# A minibinder for a Thalassospira transglycosylase SLT domain-containing protein

The target was a transglycosylase SLT domain-containing protein from Thalassospira.

Target sequence: MRARIGILSIVFCLGIPGKSVTAGEVRHTCLTAATLAEEKYDIPAGLLTAIGLRESRFDGQMWPWSLNIAGSARRYATSLDARKVVRRLQDAGQVGFDVGCFQIHFRWLGQSCVKSAEILLDPGLNAFCAAGYLKQLRQTTGSWTSAVEAYHVGPNRQDPSARRRARKYACLVGKTFATIRGVDAECDKE

Starting binder: MTAQEVKEEIDKIKDEEVREELQEAWAYAMKVFNVDSPQGLQTAIDYLEVLLSLGQKEDRALQ

Folding the sequences together gives this model.
Amino acid sequence: MRARIGILSIVFCLGIPGKSVTAGEVRHTCLTAATLAEEKYDIPAGLLTAIGLRESRFDGQMWPWSLNIAGSARRYATSLDARKVVRRLQDAGQVGFDVGCFQIHFRWLGQSCVKSAEILLDPGLNAFCAAGYLKQLRQTTGSWTSAVEAYHVGPNRQDPSARRRARKYACLVGKTFATIRGVDAECDKE
Amino acid sequence: MTAQEVKEEIDKIKDEEVREELQEAWAYAMKVFNVDSPQGLQTAIDYLEVLLSLGQKEDRALQ
């Protein structure tokens, strides 16, 4: 219902001729993509950005050509270099790796959102997949803090070690989020 | 709602220029998003709606 109503509303509002969406391409940085996705999904401004800064920071910014393979963080200078590695992983049948601005895990989130893992190297597509998931986690867990915890370890992890890692992750994200919004926050790390 | 139903609604648009732009945008969305998954389909629709909203804002800014 929402999707049908949304599309019909956009069509109705496009009665004035003008420049339209260019097929196949919207160019974003990780930051501008996060901002658009935060707005679309009613995510607190800066929260997805804070996740991205925790997940893929390189050279002072979120880095779209980022992979995590078996716990090893990889940063590539170009989209092409990252795409070659992703293609090799896919050819080998591997699905257990994280991709892009928001380090989307391909098996648990990426496969349900996009057709192939290399698509997640695009900041806009990565941001919308991540934001859609974070919004779903907010609805399921009842708070943004618990949604961020679940983003890190998954929503069904009950073991104390995973829950402690999730709380620490959410605390660090929360500190970055507070900094973005111009306030101080502390994180009690162990 | 299915990806085919979205395509059918776009195909009914009478304004040729608007219809063709949406057909191209939706064809792209179907190539990149997993529209056979409820999550992928919803994300594809959400992404398309944002792209259209950005185009509309640019047109108004030029007026």

All structures and outcomes here were computed rather than measured, so every statement about binding is a prediction from a modelled interface.

## Variant 1

The binder received proline in place of Ala25, glutamate in place of Tyr47 and phenylalanine in place of Leu52, and was a far poorer predicted binder. In helix 3, Tyr47 had rested against the target's Leu125 and Phe128; glutamate lost Phe128 and put a charge beside a hydrophobic surface. Proline may also have strained helix 2. Phe52 reached the target's Leu14, but the starting design remained the incumbent.

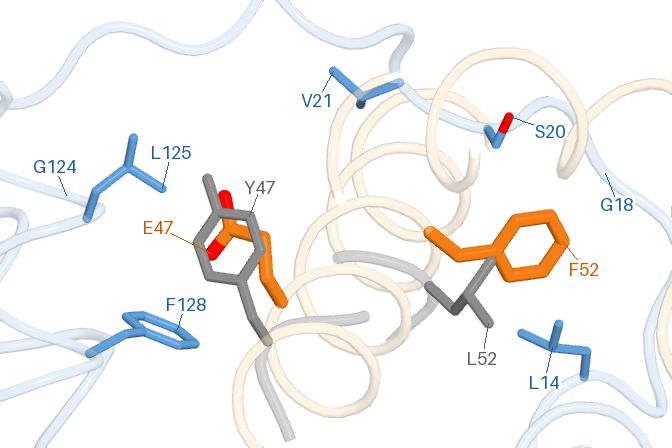
Glutamate at 47 and phenylalanine at 52 near target Leu14, Leu125 and Phe128, with old side chains gray, new ones orange and target residues blue. In every panel, a dashed line is a polar contact in that particular model; the text counts only contacts that most of the models share.

## Variant 2

With leucine in place of Asn34, isoleucine in place of Asp46 and alanine in place of Asp59, the modelled interaction got stronger. The loop residue Leu34 gave up a hydrogen bond to the target's Gln111, kept its backbone pairing with Cys113, and lay against Ser112 and Val114. Ile46 traded a hydrogen bond to target Tyr41 for contact with Phe128, while Ala59 let go of target Gly18 and Lys19. The binder also moved, and no single swap could be credited. All three were carried into the new incumbent.

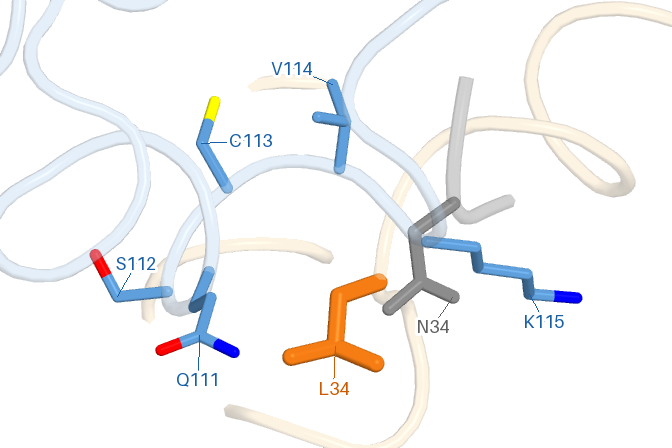
Leucine in place of Asn34, beside target residues Gln111 to Lys115.

## Variant 3

Alanine in place of Gly40 and aspartate in place of Ile46 gave a better predicted binder. Gly40 had only grazed the target, whereas alanine's methyl group met target Cys113 and may also have steadied helix 3. The restored Asp46 left the target's Phe128 but regained its hydrogen bond to Tyr41. Either swap could have helped, and both were kept in the new incumbent.

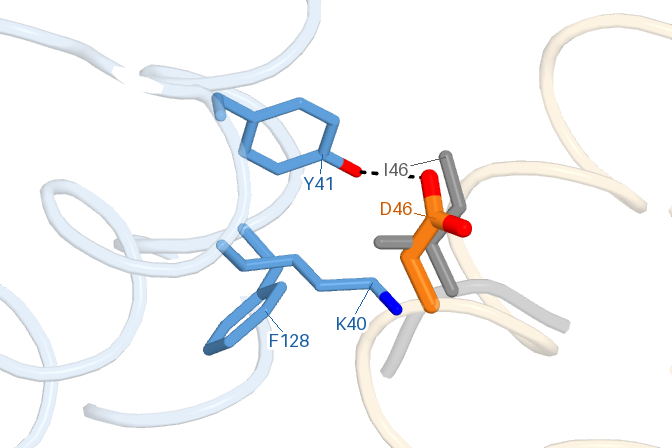
Aspartate in place of Ile46, with target Lys40, Tyr41 and Phe128.

## Variant 4

Phenylalanine in place of Leu34 and asparagine in place of Asp46 left the modelled interaction about the same. Phe34 kept the backbone bond to target Cys113 but lost the contacts with Ser112 and Val114. Asn46 still hydrogen-bonded to target Tyr41 and added Phe128. The charge at 46 therefore seemed dispensable, unless the swaps offset each other. Neither was kept.

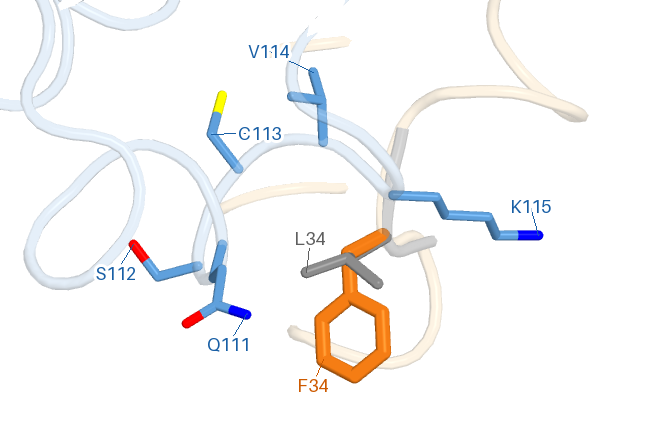
Phenylalanine in place of Leu34, beside target residues Gln111 to Lys115.

## Variant 5

Valine in place of Ala40, leucine in place of Glu49 and alanine in place of Val50 were strongly disfavored by the calculation. Leu49 still touched the target's Lys40 but could not form glutamate's salt bridge. Ala50 retained only target Phe128, losing Leu36 and Lys40, while Val40 stayed on target Cys113. Helix 3 had shed both a charge pair and nonpolar contact, which plausibly explained the drop.

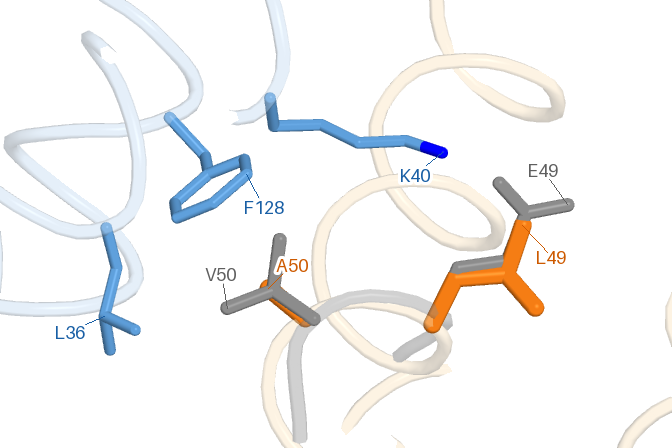
Alanine at 50 and leucine at 49 with target Leu36, Lys40 and Phe128, the old binder overlaid on the new pose.

## Variant 6

With arginine in place of Glu21 and serine in place of Tyr47, the modelled interaction got weaker. Reversing the charge in helix 2 removed a salt bridge to target Arg27, and the binder resettled with Arg21 against target Leu8 and Phe12. The small Ser47 kept target Phe128 but no longer reached Gly124 or Leu125. The new contacts apparently did not repay these losses.

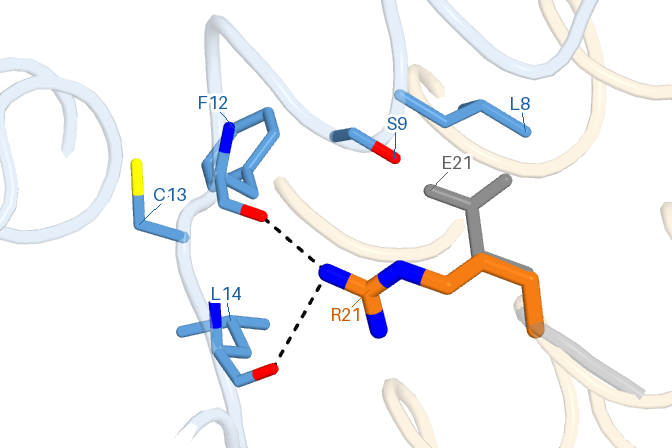
Arginine in place of Glu21 near target Leu8 and Phe12, the old binder overlaid on the new pose.

## Variant 7

Glutamine in place of Glu21, together with leucine in place of Glu49, made a much poorer predicted binder. The salt bridges to the target's Arg27 and Lys40 both disappeared. Gln21 found no lasting partner, Leu49 only brushed that lysine, and the binder changed position. The paired acids seemed to help anchor it, although their separate contributions were unresolved.

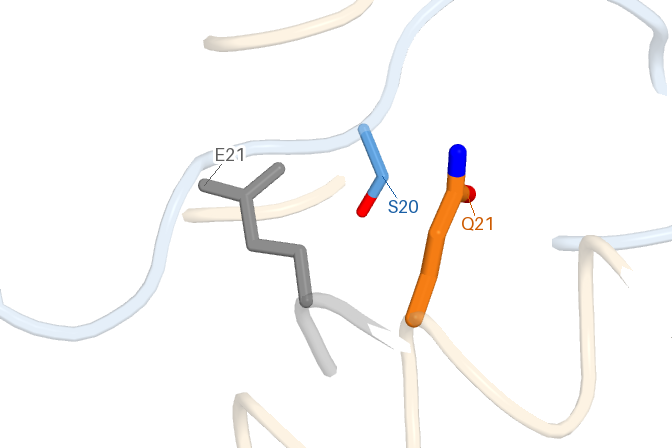
Glutamine in place of Glu21 with target Ser20, the old binder overlaid on the new pose.

## Variant 8

The calculation disfavored tryptophan in place of Tyr28 combined with glutamine in place of Ala40. From helix 2, Tyr28 had hydrogen-bonded to target Asp122 and leaned on Leu125. Tryptophan, larger and lacking the hydroxyl, lay against target Ile16 and Pro17 instead. Gln40 exchanged contact with target Cys113 for a hydrogen bond to the Ser112 backbone. Either larger side chain might have displaced the binder.

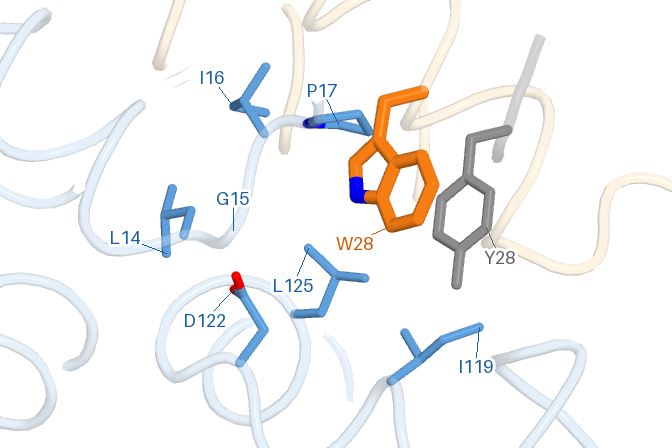
Tryptophan in place of Tyr28, with target Ile16, Pro17, Asp122 and Leu125.

## Variant 9

Phenylalanine in place of Gln39, isoleucine in place of Thr43 and methionine in place of Ala44 made little difference to predicted binding. Gln39 had only skimmed target Gln136, whereas Phe39 spread across it and Leu109, Ser112, Gly132 and Tyr133. Ile43 kept target Phe128 and added Cys113, Cys129 and Gly132, while position 44 stayed out of the interface. The contacts did not explain why broader coverage brought no gain, and the incumbent stood.

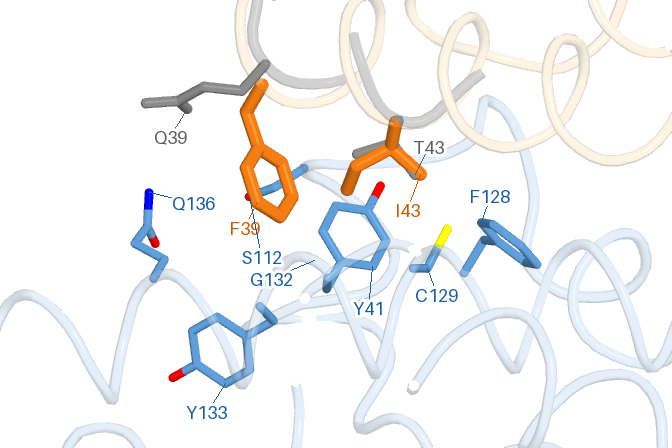
Isoleucine at 43 and phenylalanine at 39, with target Phe128, Cys129, Gly132, Tyr133 and Gln136.

## Variant 10

The modelled interaction got much weaker with histidine in place of Tyr47, glutamate in place of Leu51 and aspartate in place of Glu58. His47 kept target Leu125 and Phe128 but lost Gly124. Leu51 had nestled against target Ala23, Val26 and Arg27; glutamate left them and hydrogen-bonded to His28. Asp58 lost touch with target Thr22. Making the contact face of helix 3 more polar was the likely cost.

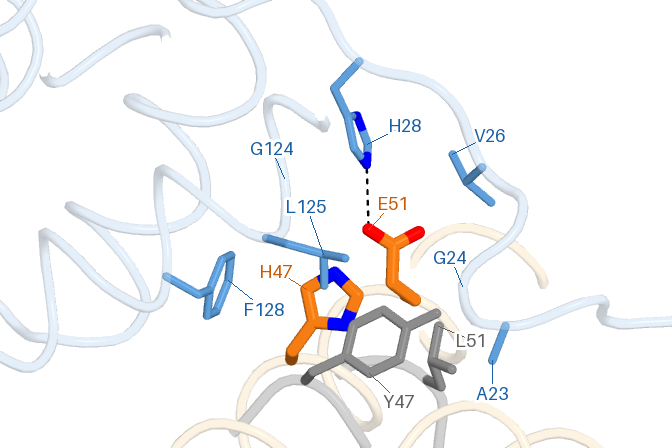
Histidine at 47 and glutamate at 51 with target Val26, His28, Leu125 and Phe128, the old binder overlaid on the new pose.

## Variant 11

Glutamine in place of both Lys31 and Glu58 was neither favored nor disfavored by the calculation. Position 31 bonded to target Lys115 through its own backbone, so the bond survived the swap. Gln58 lost the contact with target Thr22, which suggested that this contact mattered little. The incumbent was retained.

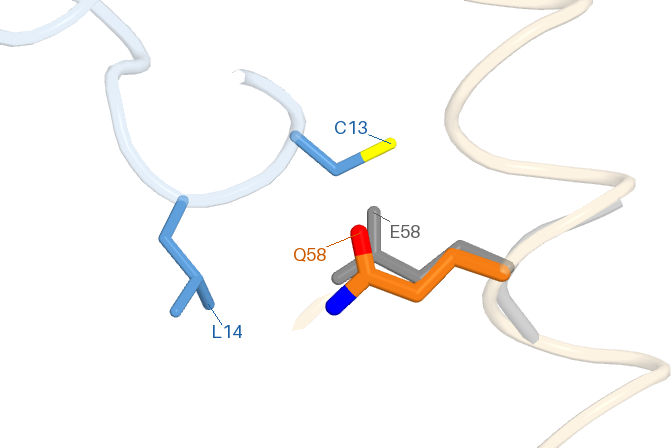
Glutamine in place of Glu58 with target Cys13 and Leu14, the old binder overlaid on the new pose.

## Variant 12

This variant, with glutamate in place of Phe33, tyrosine in place of Leu34 and leucine in place of Ala40, was a far poorer predicted binder. Phe33 had covered the target's Cys113, Val114 and Leu125, a nonpolar patch ill suited to glutamate, which only grazed Lys115. Tyr34 moved to target Ile119, and the backbone bonds from binder positions 31, 32 and 34 were lost. Leu40 touched target Cys113 and Val114, but the loop had slipped out of register.

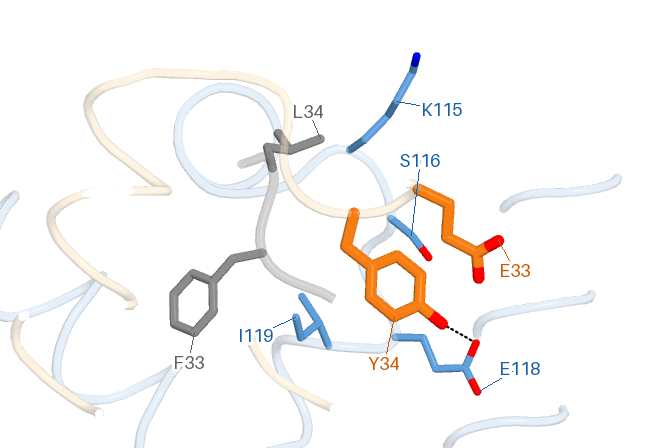
Tyrosine at 34 and glutamate at 33 with target Lys115 and Ile119, the old binder overlaid on the new pose.

## Variant 13

Histidine in place of Phe33 and phenylalanine in place of Leu34 sharply weakened the modelled interaction. His33 stayed against target Val114 and Leu125 and hydrogen-bonded to the Cys113 backbone. However, Phe34 lost its own pairing with that cysteine, and binder Lys31 lost its bond to target Lys115. Since Phe34 had been tolerated in variant 4, suspicion fell on the more polar ring at 33, or on the combination.

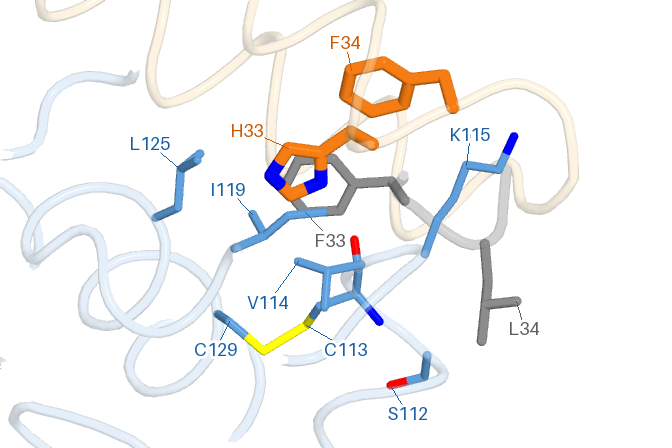
Histidine at 33 and phenylalanine at 34, with target Cys113, Val114, Lys115 and Leu125.

## Variant 14

Tryptophan in place of Ala25, tyrosine in place of Val32 and glutamine in place of Tyr47 were heavily disfavored by the calculation. The variant could not be placed reliably on the target, so its contacts offered no explanation. In the incumbent, Ala25 sat against target Arg27 and Val32 against target Ile119. Large rings may have crowded those sites, while glutamine removed the aromatic surface at 47.

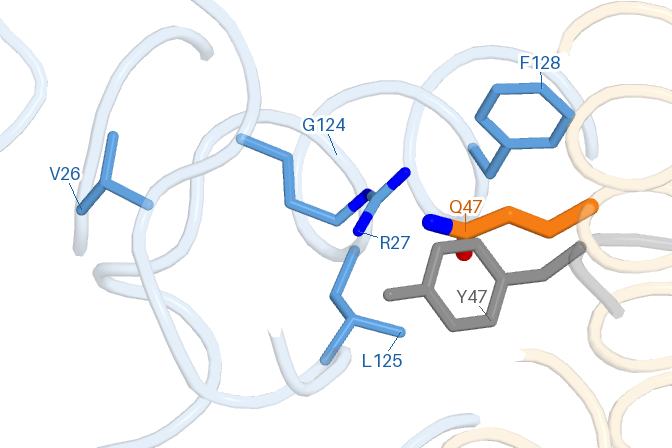
Glutamine in place of Tyr47, with target Gly124, Leu125 and Phe128.

## Variant 15

Leucine in place of both Ala25 and Phe33, with tyrosine in place of Gln39, gave a poorer predicted binder. Tyr39 made broad contact and hydrogen-bonded to the backbone of target Cys129 and Tyr133. Yet the binder shifted, Leu25 left target Arg27 for Val11, and Leu33 lost target Val114. As in variant 9, extra contact at 39 came with no overall gain.

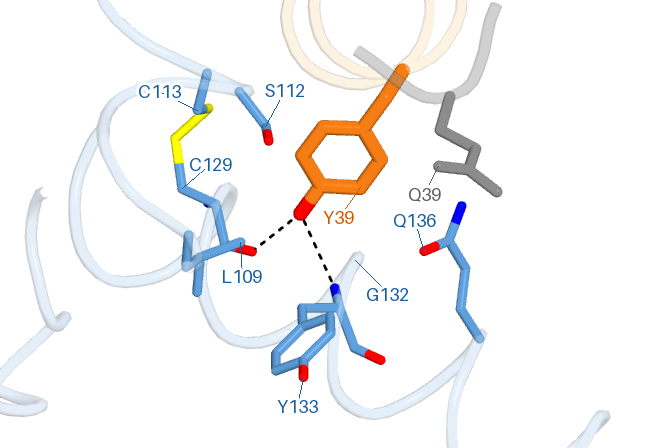
Tyrosine in place of Gln39, with target Leu109, Cys129, Tyr133 and Gln136.

## Variant 16

With leucine in place of Gln39, histidine in place of Tyr47 and methionine in place of Val50, predicted binding fell steeply. Leu39, like glutamine, hardly reached target Gln136. His47 again lost target Gly124, and Met50 kept target Leu36 and Phe128 but lost Lys40. These modest changes and an altered pose did not fully explain so large a drop.

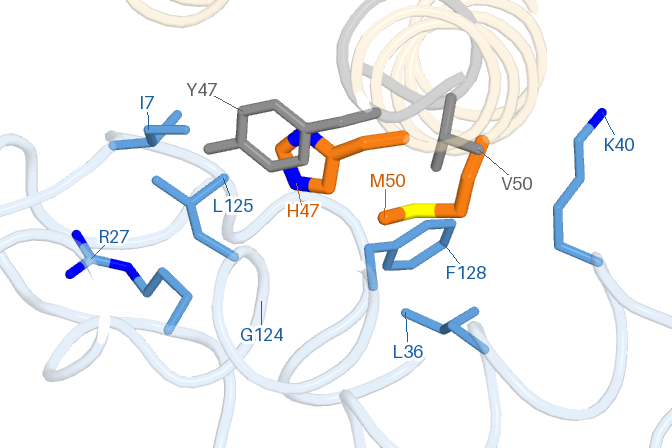
Histidine at 47 and methionine at 50, with target Leu36, Lys40, Gly124, Leu125 and Phe128.

## Variant 17

Tyrosine in place of both Lys31 and Leu51 produced a much poorer predicted binder, with no dependable binding arrangement. Leu51 had fitted against target Ala23, Val26 and Arg27, where a rigid ring with a hydroxyl may have fitted badly. Position 31 had accepted glutamine, but tyrosine there could not be ruled out as a cause.

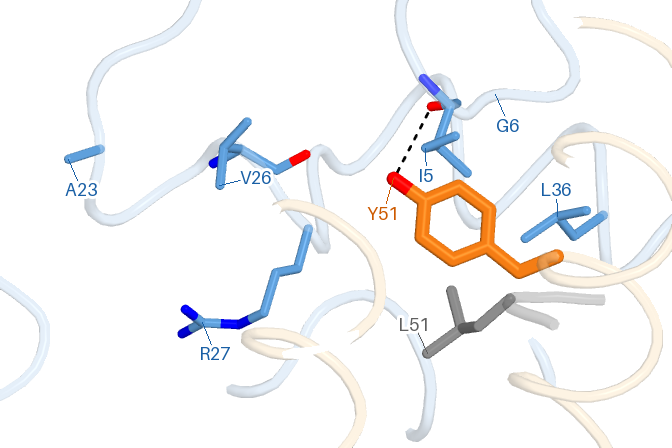
Tyrosine in place of Leu51, with target Ala23, Val26, Arg27 and Leu36.

## Variant 18

The calculation strongly disfavored proline in place of Leu34 paired with phenylalanine in place of Leu51. Pro34 touched target Cys113, Val114 and Lys115, but the backbone bond to Cys113 was gone, as expected of a residue with no amide hydrogen. Phe51 kept target Ala23 and Val26 but lost Arg27, and nearby binder Leu54 came away from target Leu36. Either disturbance could have contributed.

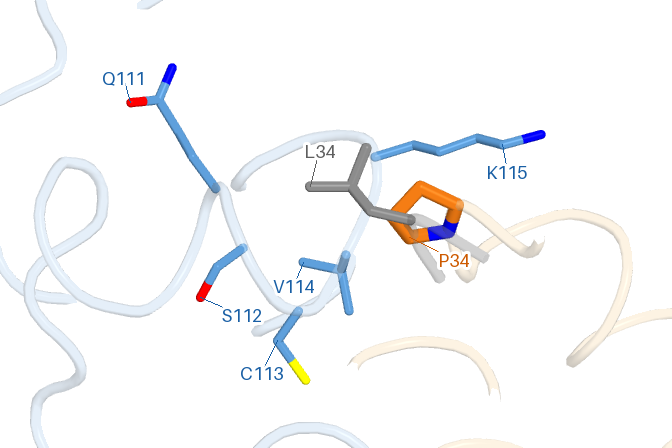
Proline in place of Leu34, beside target residues Gln111 to Lys115.

## The final design

Variant 3 was the best overall: a far better predicted binder than the start, with a confidently modelled interface. It carried leucine in place of Asn34, alanine in place of Gly40 and alanine in place of Asp59, with Asp46 restored.

Final sequence: MTAQEVKEEIDKIKDEEVREELQEAWAYAMKVFLVDSPQALQTAIDYLEVLLSLGQKEARALQ

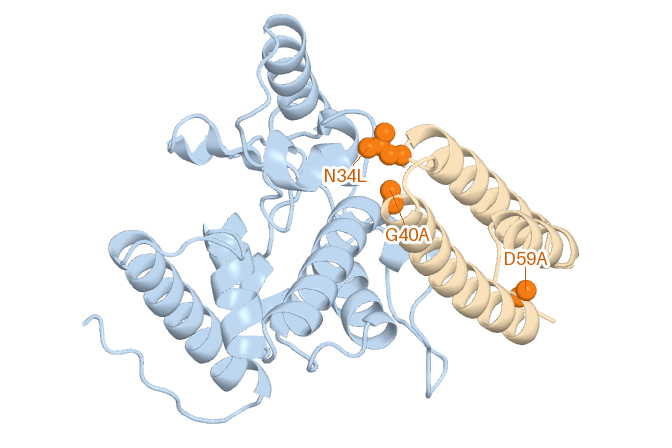
The final complex, with the target pale blue, the binder pale orange and side chains that differ from the start as orange spheres.

## What the predictions favor

Because every variant combined swaps, the preferences at individual positions were inferences. The predictions favored a binder whose residues 31, 32 and 34 made backbone hydrogen bonds to the target's Lys115 and Cys113. Around those bonds, they favored phenylalanine at 33, leucine at 34 and a small alanine at 40 against target Cys113.

Along helix 3, they favored tyrosine at 47 over target Gly124, Leu125 and Phe128, and aliphatic side chains at 50, 51 and 54 around target Val26 and Leu36. The preferred polar partners were glutamates at 21 and 49 for target Arg27 and Lys40, tyrosine at 28 for target Asp122, and aspartate or asparagine at 46 for target Tyr41. Glutamine was tolerated at binder positions 31 and 58, while aromatic rings at 39 brought no evident benefit.

On this evidence, the binder changes to avoid were replacing Tyr47 or Phe33, removing either salt-bridging glutamate, enlarging Ala25 or Ala40, introducing proline at 25 or 34, and putting a ring or a charge at 51.